# Tuning a nanobody against a HEAT repeat protein

The target is a HEAT repeat domain-containing protein from Sulfolobaceae, or possibly one domain of it: MEMDKEKVLNILRNSSNLPLDLIRRLLSDKDKDIKHEAWNYVISNVRDKDFLLELLSFHDTGTRYRAWNSVPEFVERGILTLEEVIKRKEHFLEMLKDSNKVVRALSWYVTLKPLLEMNVVSLGEVLSYSPFLCELINSEFHEVVEGVMQEFKITCKFI

The starting binder is a nanobody (VHH) of 119 residues: QVQLVESGGGLVQAGGSLRLSCAASGSISDFNSMGWYRQAPGKQRELVATILNRGGADYADSVKGRFTISRDNAKNTVYLQMNSLKPEDTAVYYCRHRDFSDFDVIDYWGQGTQVTVSS

Structure prediction before any mutation:
């Protein structure tokens, strides 16, 4: 039986004990509203460590971004350890060169600084990815690139 | 959806000042940019200034040093302080809200406010 969008949204908003297999499917749903509400459910209700660690390498790029952007909270609340996050840092570094320009820009501008401050990644590792930031300088992300360049003293060269 | 309400346009003498305001309401994302574009008769719409909700402003060369963009994130409102106005600044000024949520880029535009700078 196919569930309609409003029924799915209602279940996500009003339940606290949904099967993780259902949530996993909804976290990659084509409908952006469903995917967003599934993420809200995860933040509010899911404490399963293995599931949350899976999201750090999740196949859906948007959900993986949301997972990495939530790492400071997961560590602060004791749900994940810093060591578990560090072991998976390559999945974040890959987002600094993501083909989705919004994900790439958000990773550089929003997600990066907390992860540097927590020593999940080092500035040296990040700077090797700077060509991917610089690709965005003449795009709708120009102000993002300028902000990141000033913050981390990155220079974009034309080669 | 995002709705934009502009205010502050009008007629001013060259050398004078105006302050534009634009309040955004509706579903405002955690990551967005707001800004001002302008369009003079017979010309293409051009960037004036933008500002990200987390800081970082960008300006057209023609307005650097004369115009200042700022925002109040609690009110989701952007301001453009326009000083040392010149007749060539005469245009309809449009507020733009750029939403980066849901891993797309979506622009919302205001209706525009007229700025006229007389000699």
């Amino acid at each position: 039986m196919e569930m309609d969008k409003e029924k799915v949204l209602n279940i996500l908003r009003n339940s606290s004990n949904l099967p993780l297999d259902l949530i996993r499917r909804l976290l990659s749903d084509k409908d952006k509203d469903i995917k967003h509400e599934a993420w809200n459910y995860v933040i509010s209700n899911v404490r399963d460590k293995d599931f949350l660690l899976e999201l750090l390498s999740f196949h859906d790029t948007g959900t993986r971004y949301r997972a990495w952007n939530s790492v400071p909270e997961f560590v602060e609340r004791g749900i994940l350890t810093l060591e578990e996050v560090i072991k998976r840092k390559e999945h974040f570094l890959e987002m600094l060169k993501d083909s989705n320009k919004v994900v790439r820009a958000l990773s550089w501008y929003v997600t990066l600084k907390p992860l540097l401050e927590m020593n999940v990644v080092s500035l040296g590792e990040v700077l090797s990815y700077s060509p991917f930031l610089c690709e965005l300088i003449n795009s709708e992300f120009h102000e993002v690139v300028e902000g990141v360049m000033q913050e981390f003293k990155i220079t974009c060269k034309f080669i | 959806q995002v709705q934009l309400v502009e205010s502050g346009g009008g007629l001013v003498q060259a050398g004078g000042s105006l302050r534009l305001s634009c309040a955004a309401s509706g579903s405002i994302s955690d990551f967005n940019s707001m800004g001002w574009y302008r369009q003079a008769p017979g010309k293409q719409r051009e960037l004036v200034a933008t500002i990200l909700n987390r800081g970082g402003a960008d300006y057209a060369d023609s307005v650097k040093g004369r115009f200042t963009i700022s925002r109040d994130n609690a009110k989701n409102t952007v301001y453009l302080q326009m000083n040392s106005l010149k007749p060539e600044d005469t245009a309809v000024y449009y507020c733009r809200h750029r939403d980066f949520s849901d891993f797309d880029v979506i622009d919302y535009w205001g209706q525009g406010t007229q700025v006229t700078v007389s000699s």

The site is mostly helical. On the target, Lys32 and Arg66 supply positive charge on one side, Tyr109, Val110 and Phe141 offer nonpolar surface, and Glu140 and Glu143 make an acidic patch. The nanobody meets them with all three of its binding loops, CDR1, CDR2 and CDR3. Numbering runs sequentially along each chain and follows no antibody scheme.

Every structure and effect described here is computed, and none has been checked by experiment. Each mutant is built on the best design so far, called the baseline, and compared with it.

## Along the target's Glu140 to Gln150 stretch

The first swap, A57T, alters a CDR2 alanine that has no consistent contact with the target. Predicted binding is essentially unchanged, so the baseline stays. The threonine only grazes the target's Gln150, probably too lightly for its added hydroxyl and methyl groups to matter.

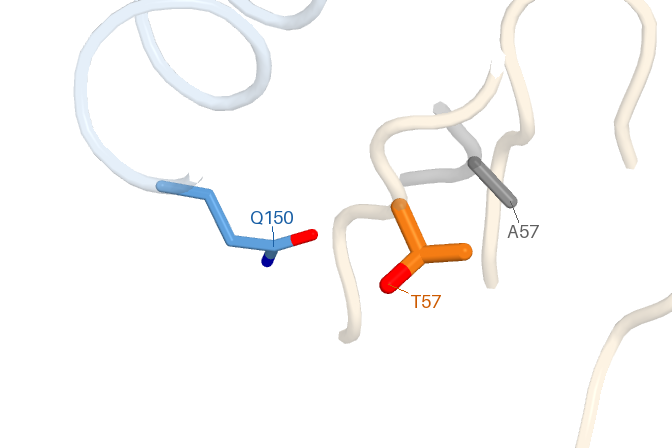
A57T beside the target's Gln150, with the old side chain in gray, the new one in orange and target residues in blue. The close-ups each come from a single predicted structure, whose polar contacts are dashed; only those that persist from model to model count as bonds in the text.

F100I replaces a CDR3 phenylalanine that rests against the target's Phe141. This mutant is predicted to bind worse, and no reliable bound arrangement emerges. Isoleucine is also hydrophobic, but it is shorter and branches near the backbone, so it may miss surface that a flat ring covers.

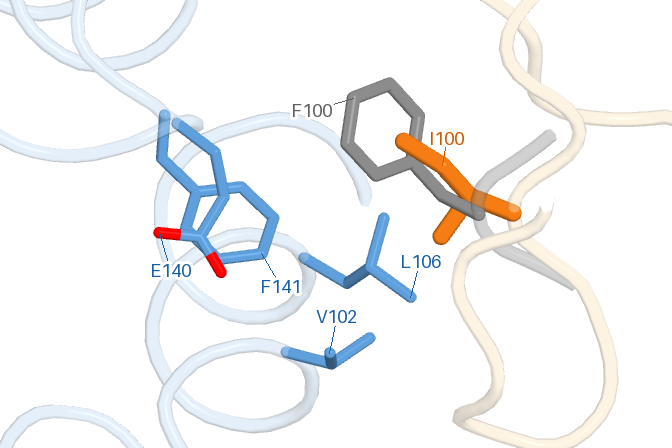
F100I with the target's Val102, Leu106, Glu140 and Phe141.

In CDR2, L52N changes a leucine that lies against the target's Tyr109, Glu143 and Val144. Binding is expected to be worse, and the docking becomes uncertain. Asparagine is close to leucine in size, which suggests that its polar amide is a poor substitute for hydrocarbon here.

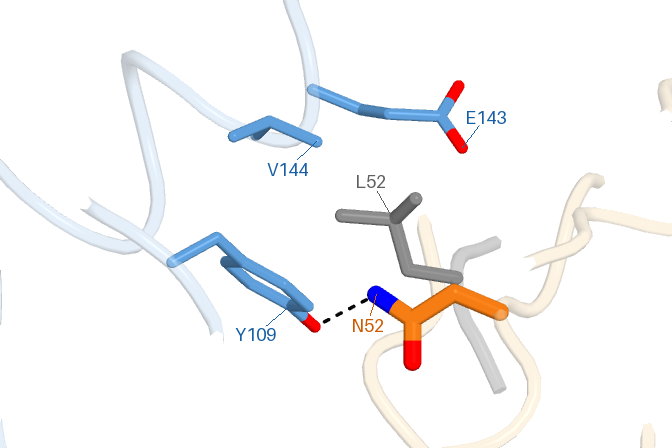
L52N with the target's Tyr109, Glu143 and Val144.

V105R puts a long, positive side chain in place of a CDR3 valine that touches the target's Glu140 and Phe141. The prediction shows no real difference, and the swap is set aside. The arginine finds no lasting partner, and the binder shifts. Its Arg98 gains a salt bridge to the target's Glu140, while its Phe100 and Phe103 reach the target's Tyr109 and Val102, respectively. Meanwhile, the binder's Arg54 stops packing against the target's Tyr109 and Val110. These gains and losses may cancel.

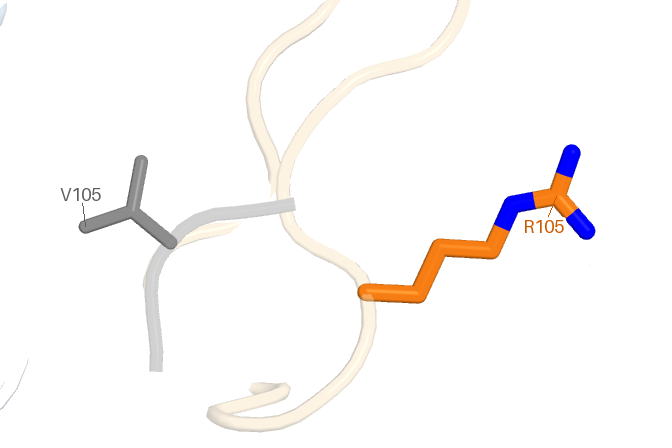
V105R, with the earlier binder overlaid on the new pose and no target residue near enough to draw.

S33A+F100W changes the CDR1 serine that hydrogen-bonds to the target's Glu143, along with the CDR3 phenylalanine on the target's Phe141. The pair is predicted to bind about as well as the baseline and is not kept. Alanine gives up the hydrogen bond and only brushes Glu143, while tryptophan spreads across the target's Val102, Leu106, Phe141 and Val144. A wider hydrophobic contact could be offsetting a polar loss, or both swaps could be neutral.

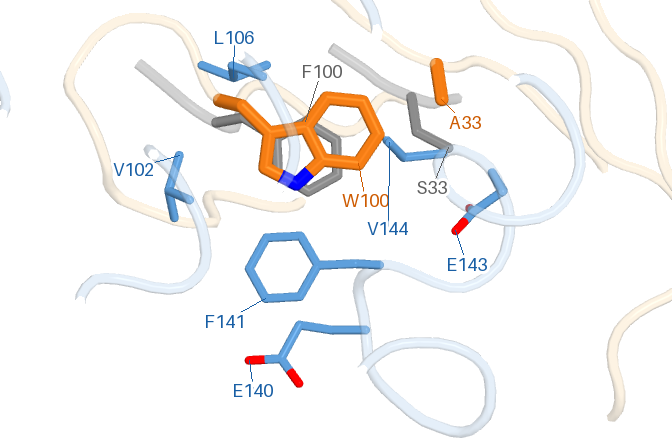
S33A+F100W with target residues including Val102, Leu106, Phe141, Glu143 and Val144.

## Around the target's Arg66, Tyr109 and Glu143

D102L removes a CDR3 aspartate that forms a salt bridge with the target's Arg66 and lies against its Lys32. The mutant is predicted to bind worse, with no dependable pose. A likely reason is that leucine offers nothing to balance these positive charges.

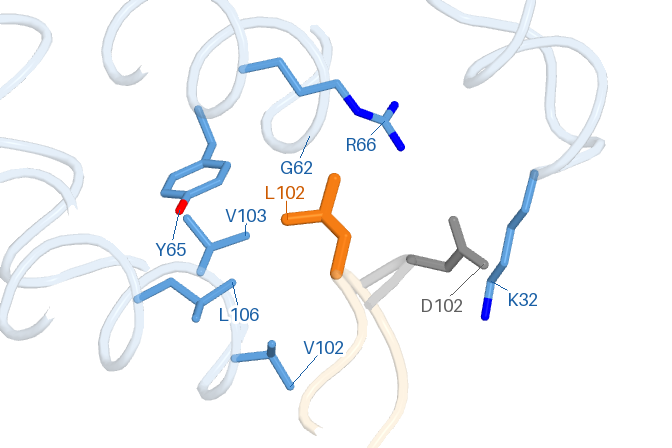
D102L with target residues including Lys32, Tyr65 and Arg66.

L52G strips away the binder side chain that sits on the target's Tyr109, Glu143 and Val144. Predicted binding is again worse, and the binder's placement is unclear. Glycine probably leaves a gap where leucine packs, and it may also loosen the loop.

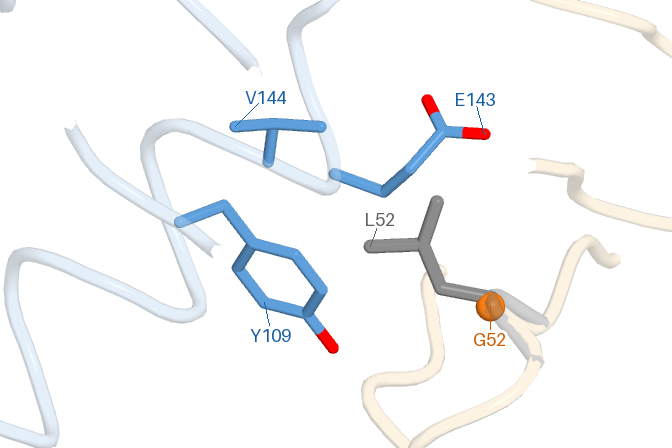
L52G overlaid on the baseline pose, with the target's Tyr109, Glu143 and Val144.

Nearby, R54I replaces a CDR2 arginine that leans on the target's Tyr109 and Val110 and hydrogen-bonds to Tyr109 through its own backbone. Worse binding is predicted, without a trustworthy complex. Isoleucine could in principle keep a backbone bond, so the cost may lie in arginine's lost reach and charge, or in a branched residue straining the loop.

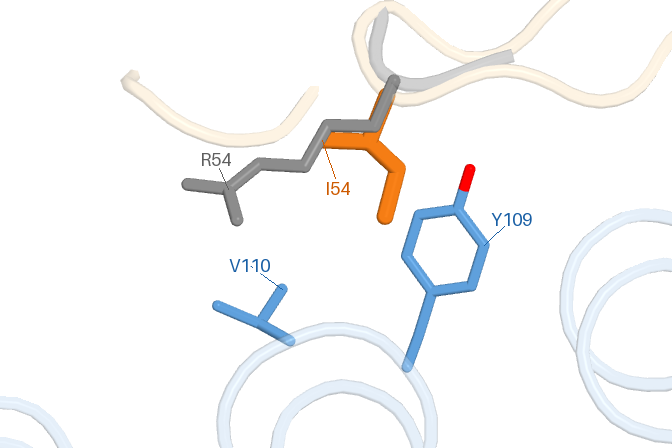
R54I overlaid on the baseline pose, with the target's Tyr109 and Val110.

L52F brings an aromatic ring to the binder position facing the target's Tyr109, Glu143 and Val144. This mutant is also expected to bind worse, and its docking is unresolved. With polar, tiny and bulky replacements all falling short, the spot seems to need both leucine's nonpolar character and roughly its shape.

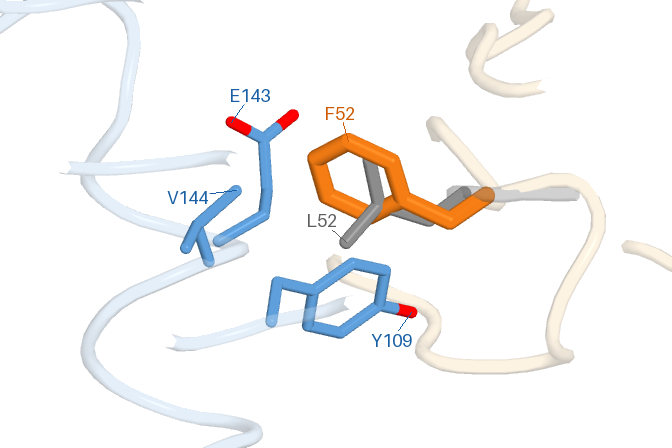
L52F with the target's Tyr109, Glu143 and Val144.

S33D puts an aspartate where the binder's serine hydrogen-bonds to the target's Glu143. Computed binding is worse, and no convincing pose appears. Repulsion between neighboring carboxylates is the likely cause. It would also explain why neutral alanine is tolerated here, at least alongside F100W.

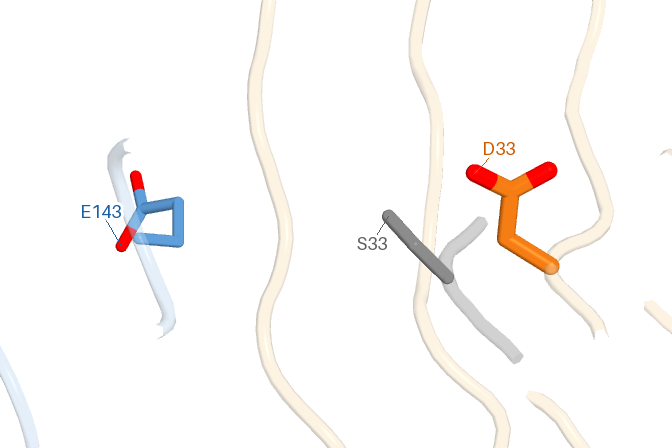
S33D facing the target's Glu143.

R96K+D102Y alters a CDR3 arginine in light contact with the target's Glu143, plus the aspartate paired with the target's Arg66. Together they are predicted to bind worse, leaving the complex ill defined. Losing the aspartate's charge could be enough, as D102L suggests, but the lysine's share cannot be separated out.

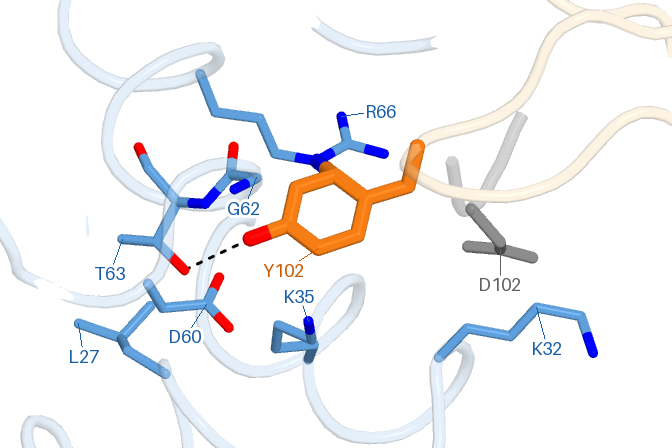
The D102Y swap with target residues including Lys32, Lys35 and Arg66.

D102W sets a large indole in place of that same binder aspartate, next to the target's Lys32 and Arg66. The prediction is for worse binding, again with no secure placement. Every replacement tried here is both uncharged and larger, so the missing salt bridge is a plausible explanation, though crowding may contribute.

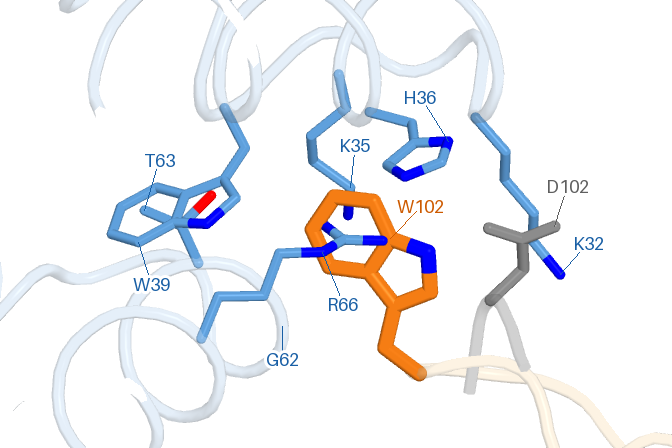
D102W overlaid on the baseline pose, with target residues including Lys32, Lys35, Trp39 and Arg66.

F103S shrinks a CDR3 phenylalanine that covers the target's Gly62, Tyr65, Arg66 and Val103. Predicted binding holds about level, and the starting design remains the baseline. The serine merely skims the target's Lys32, Asn100 and Val102, but the binder's Asp102 gains a salt bridge to the target's Lys35. That pairing may compensate, or the ring may contribute less than its broad contact implies.

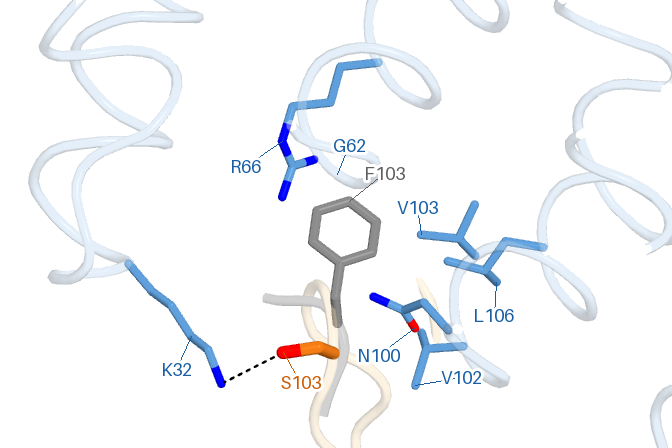
F103S with target residues including Lys32, Gly62, Arg66, Asn100 and Val102.

## CDR1 and the CDR3 arginines

F31H exchanges a CDR1 phenylalanine, only just in touch with the target's Leu106, for a smaller, polar ring. The mutant is predicted to bind far better and becomes the baseline. The histidine settles against the target's Val110. The binder's Asn32 gains a backbone hydrogen bond to the target's Tyr109, its Arg54 bonds to that tyrosine's backbone, and its Leu52 reaches the target's Gly147.

Some packing disappears: the binder's Leu52, Arg54 and Val105 leave the target's Val144, Val110 and Glu140, respectively. The benefit probably comes from the loops seating better around Tyr109, as well as from the histidine's own contact.

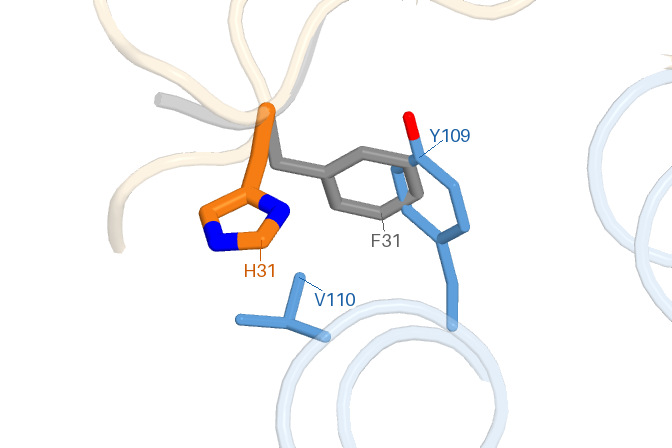
F31H with the target's Tyr109 and Val110, and the earlier binder overlaid on the new pose.

R98P+F103W makes two CDR3 changes to this new baseline. The binder's Arg98 hydrogen-bonds to the backbone of the target's Glu140 and forms a salt bridge with its Glu143. The binder's Phe103 lies over the target's Gly62, Tyr65, Arg66, Val102 and Val103. Predicted binding is far worse, and no credible pose is found. Proline cannot make arginine's polar contacts and restricts the backbone, while tryptophan may be too bulky. Either or both could be responsible.

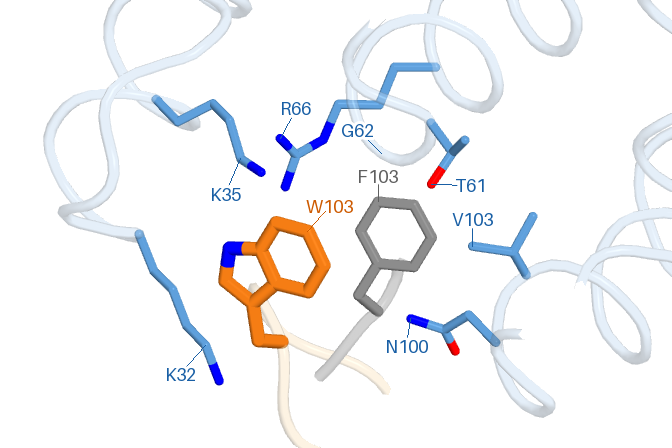
The F103W swap overlaid on the baseline pose, with target residues including Lys32, Gly62, Arg66 and Val103.

R96Q neutralizes the binder's Arg96, which in the current baseline forms a salt bridge with the target's Glu143. This single swap is predicted to bind far worse, with the docking left in doubt. Glutamine is shorter and uncharged, so the result points to a need for a long, positive side chain at the acidic patch. Whether lysine would suffice remains open, since it appears only with D102Y.

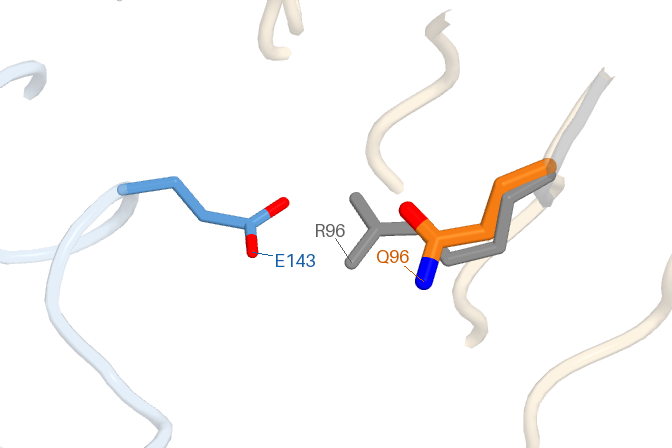
R96Q overlaid on the baseline pose, with the target's Glu143.

## CDR2 beside the target's Tyr109 and Gln150

N53D turns a CDR2 asparagine, hydrogen-bonded to the target's Tyr109, into an aspartate of nearly the same shape. Far better binding is predicted, and the swap joins F31H in the baseline. The aspartate keeps the hydrogen bond and also packs against the tyrosine. A carboxylate is a stronger hydrogen-bond acceptor than an amide, which may explain the gain.

Elsewhere, the binder's Asn32 loses its backbone bond to Tyr109, and its Phe100 and Phe103 lose contact with the target's Phe141 and Val103, respectively. The contacts alone therefore do not account for so large an effect.

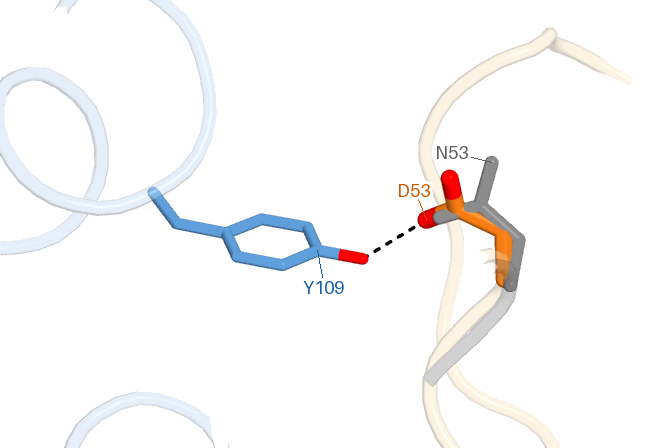
N53D beside the target's Tyr109.

A57T+I106L revisits the binder's Ala57, whose backbone now hydrogen-bonds to the target's Gln150, and changes a CDR3 isoleucine with no regular target contact. The pair is predicted to bind better and is carried forward. Threonine keeps the same backbone bond, and the new leucine also stays clear of the target, so the contacts offer no explanation. A57T alone is neutral in the starting design, but the surroundings have since changed, and neither swap can take the credit.

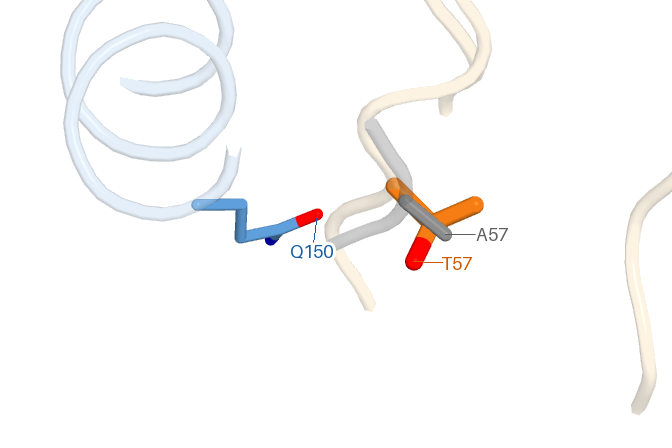
The A57T swap beside the target's Gln150.

## What this target wants from a binder

The best design overall is F31H+N53D+A57T+I106L. It is predicted to bind far better than the start, with a confidently modelled interface.

Its sequence is: QVQLVESGGGLVQAGGSLRLSCAASGSISDHNSMGWYRQAPGKQRELVATILDRGGTDYADSVKGRFTISRDNAKNTVYLQMNSLKPEDTAVYYCRHRDFSDFDVLDYWGQGTQVTVSS

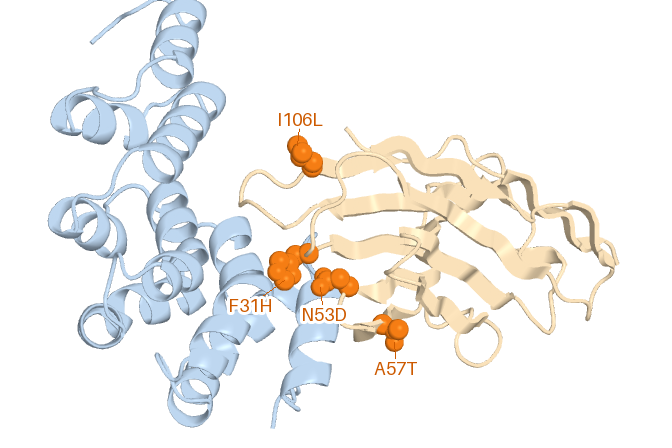
The final complex, with the target in pale blue, the binder in pale orange and the side chains that differ from the start as orange spheres.

Around the target's Tyr109 and Val110, the predictions favor a close fit that combines packing with hydrogen bonds. On the binder, that means histidine at 31, leucine at 52, aspartate at 53 and arginine at 54. In the final model, this arginine also forms a salt bridge with the target's Glu151, though it sits near the like-charged Lys113.

The predictions also favor complementary charges on CDR3. The binder's Arg96 appears important opposite the target's Glu143. The binder's Arg98 pairs with Glu140 and Glu143 in the final model, but is never changed alone. Opposite the target's Arg66, the binder's Asp102 is worth preserving, and its Asp104 ends up sharing that partner.

Binder position 100 seems to suit an aromatic ring, which finally rests on the target's Leu106, Tyr109 and Val144. Binder positions 103 and 105 look more forgiving, at least in the starting design, while Thr57 and Leu106 on the binder are favored only as a pair.

The binder changes to avoid, by these predictions, are an acid at 33, a polar, tiny or bulky residue at 52, isoleucine at 54 or 100, glutamine at 96, a large uncharged side chain at 102, and the combination R98P+F103W.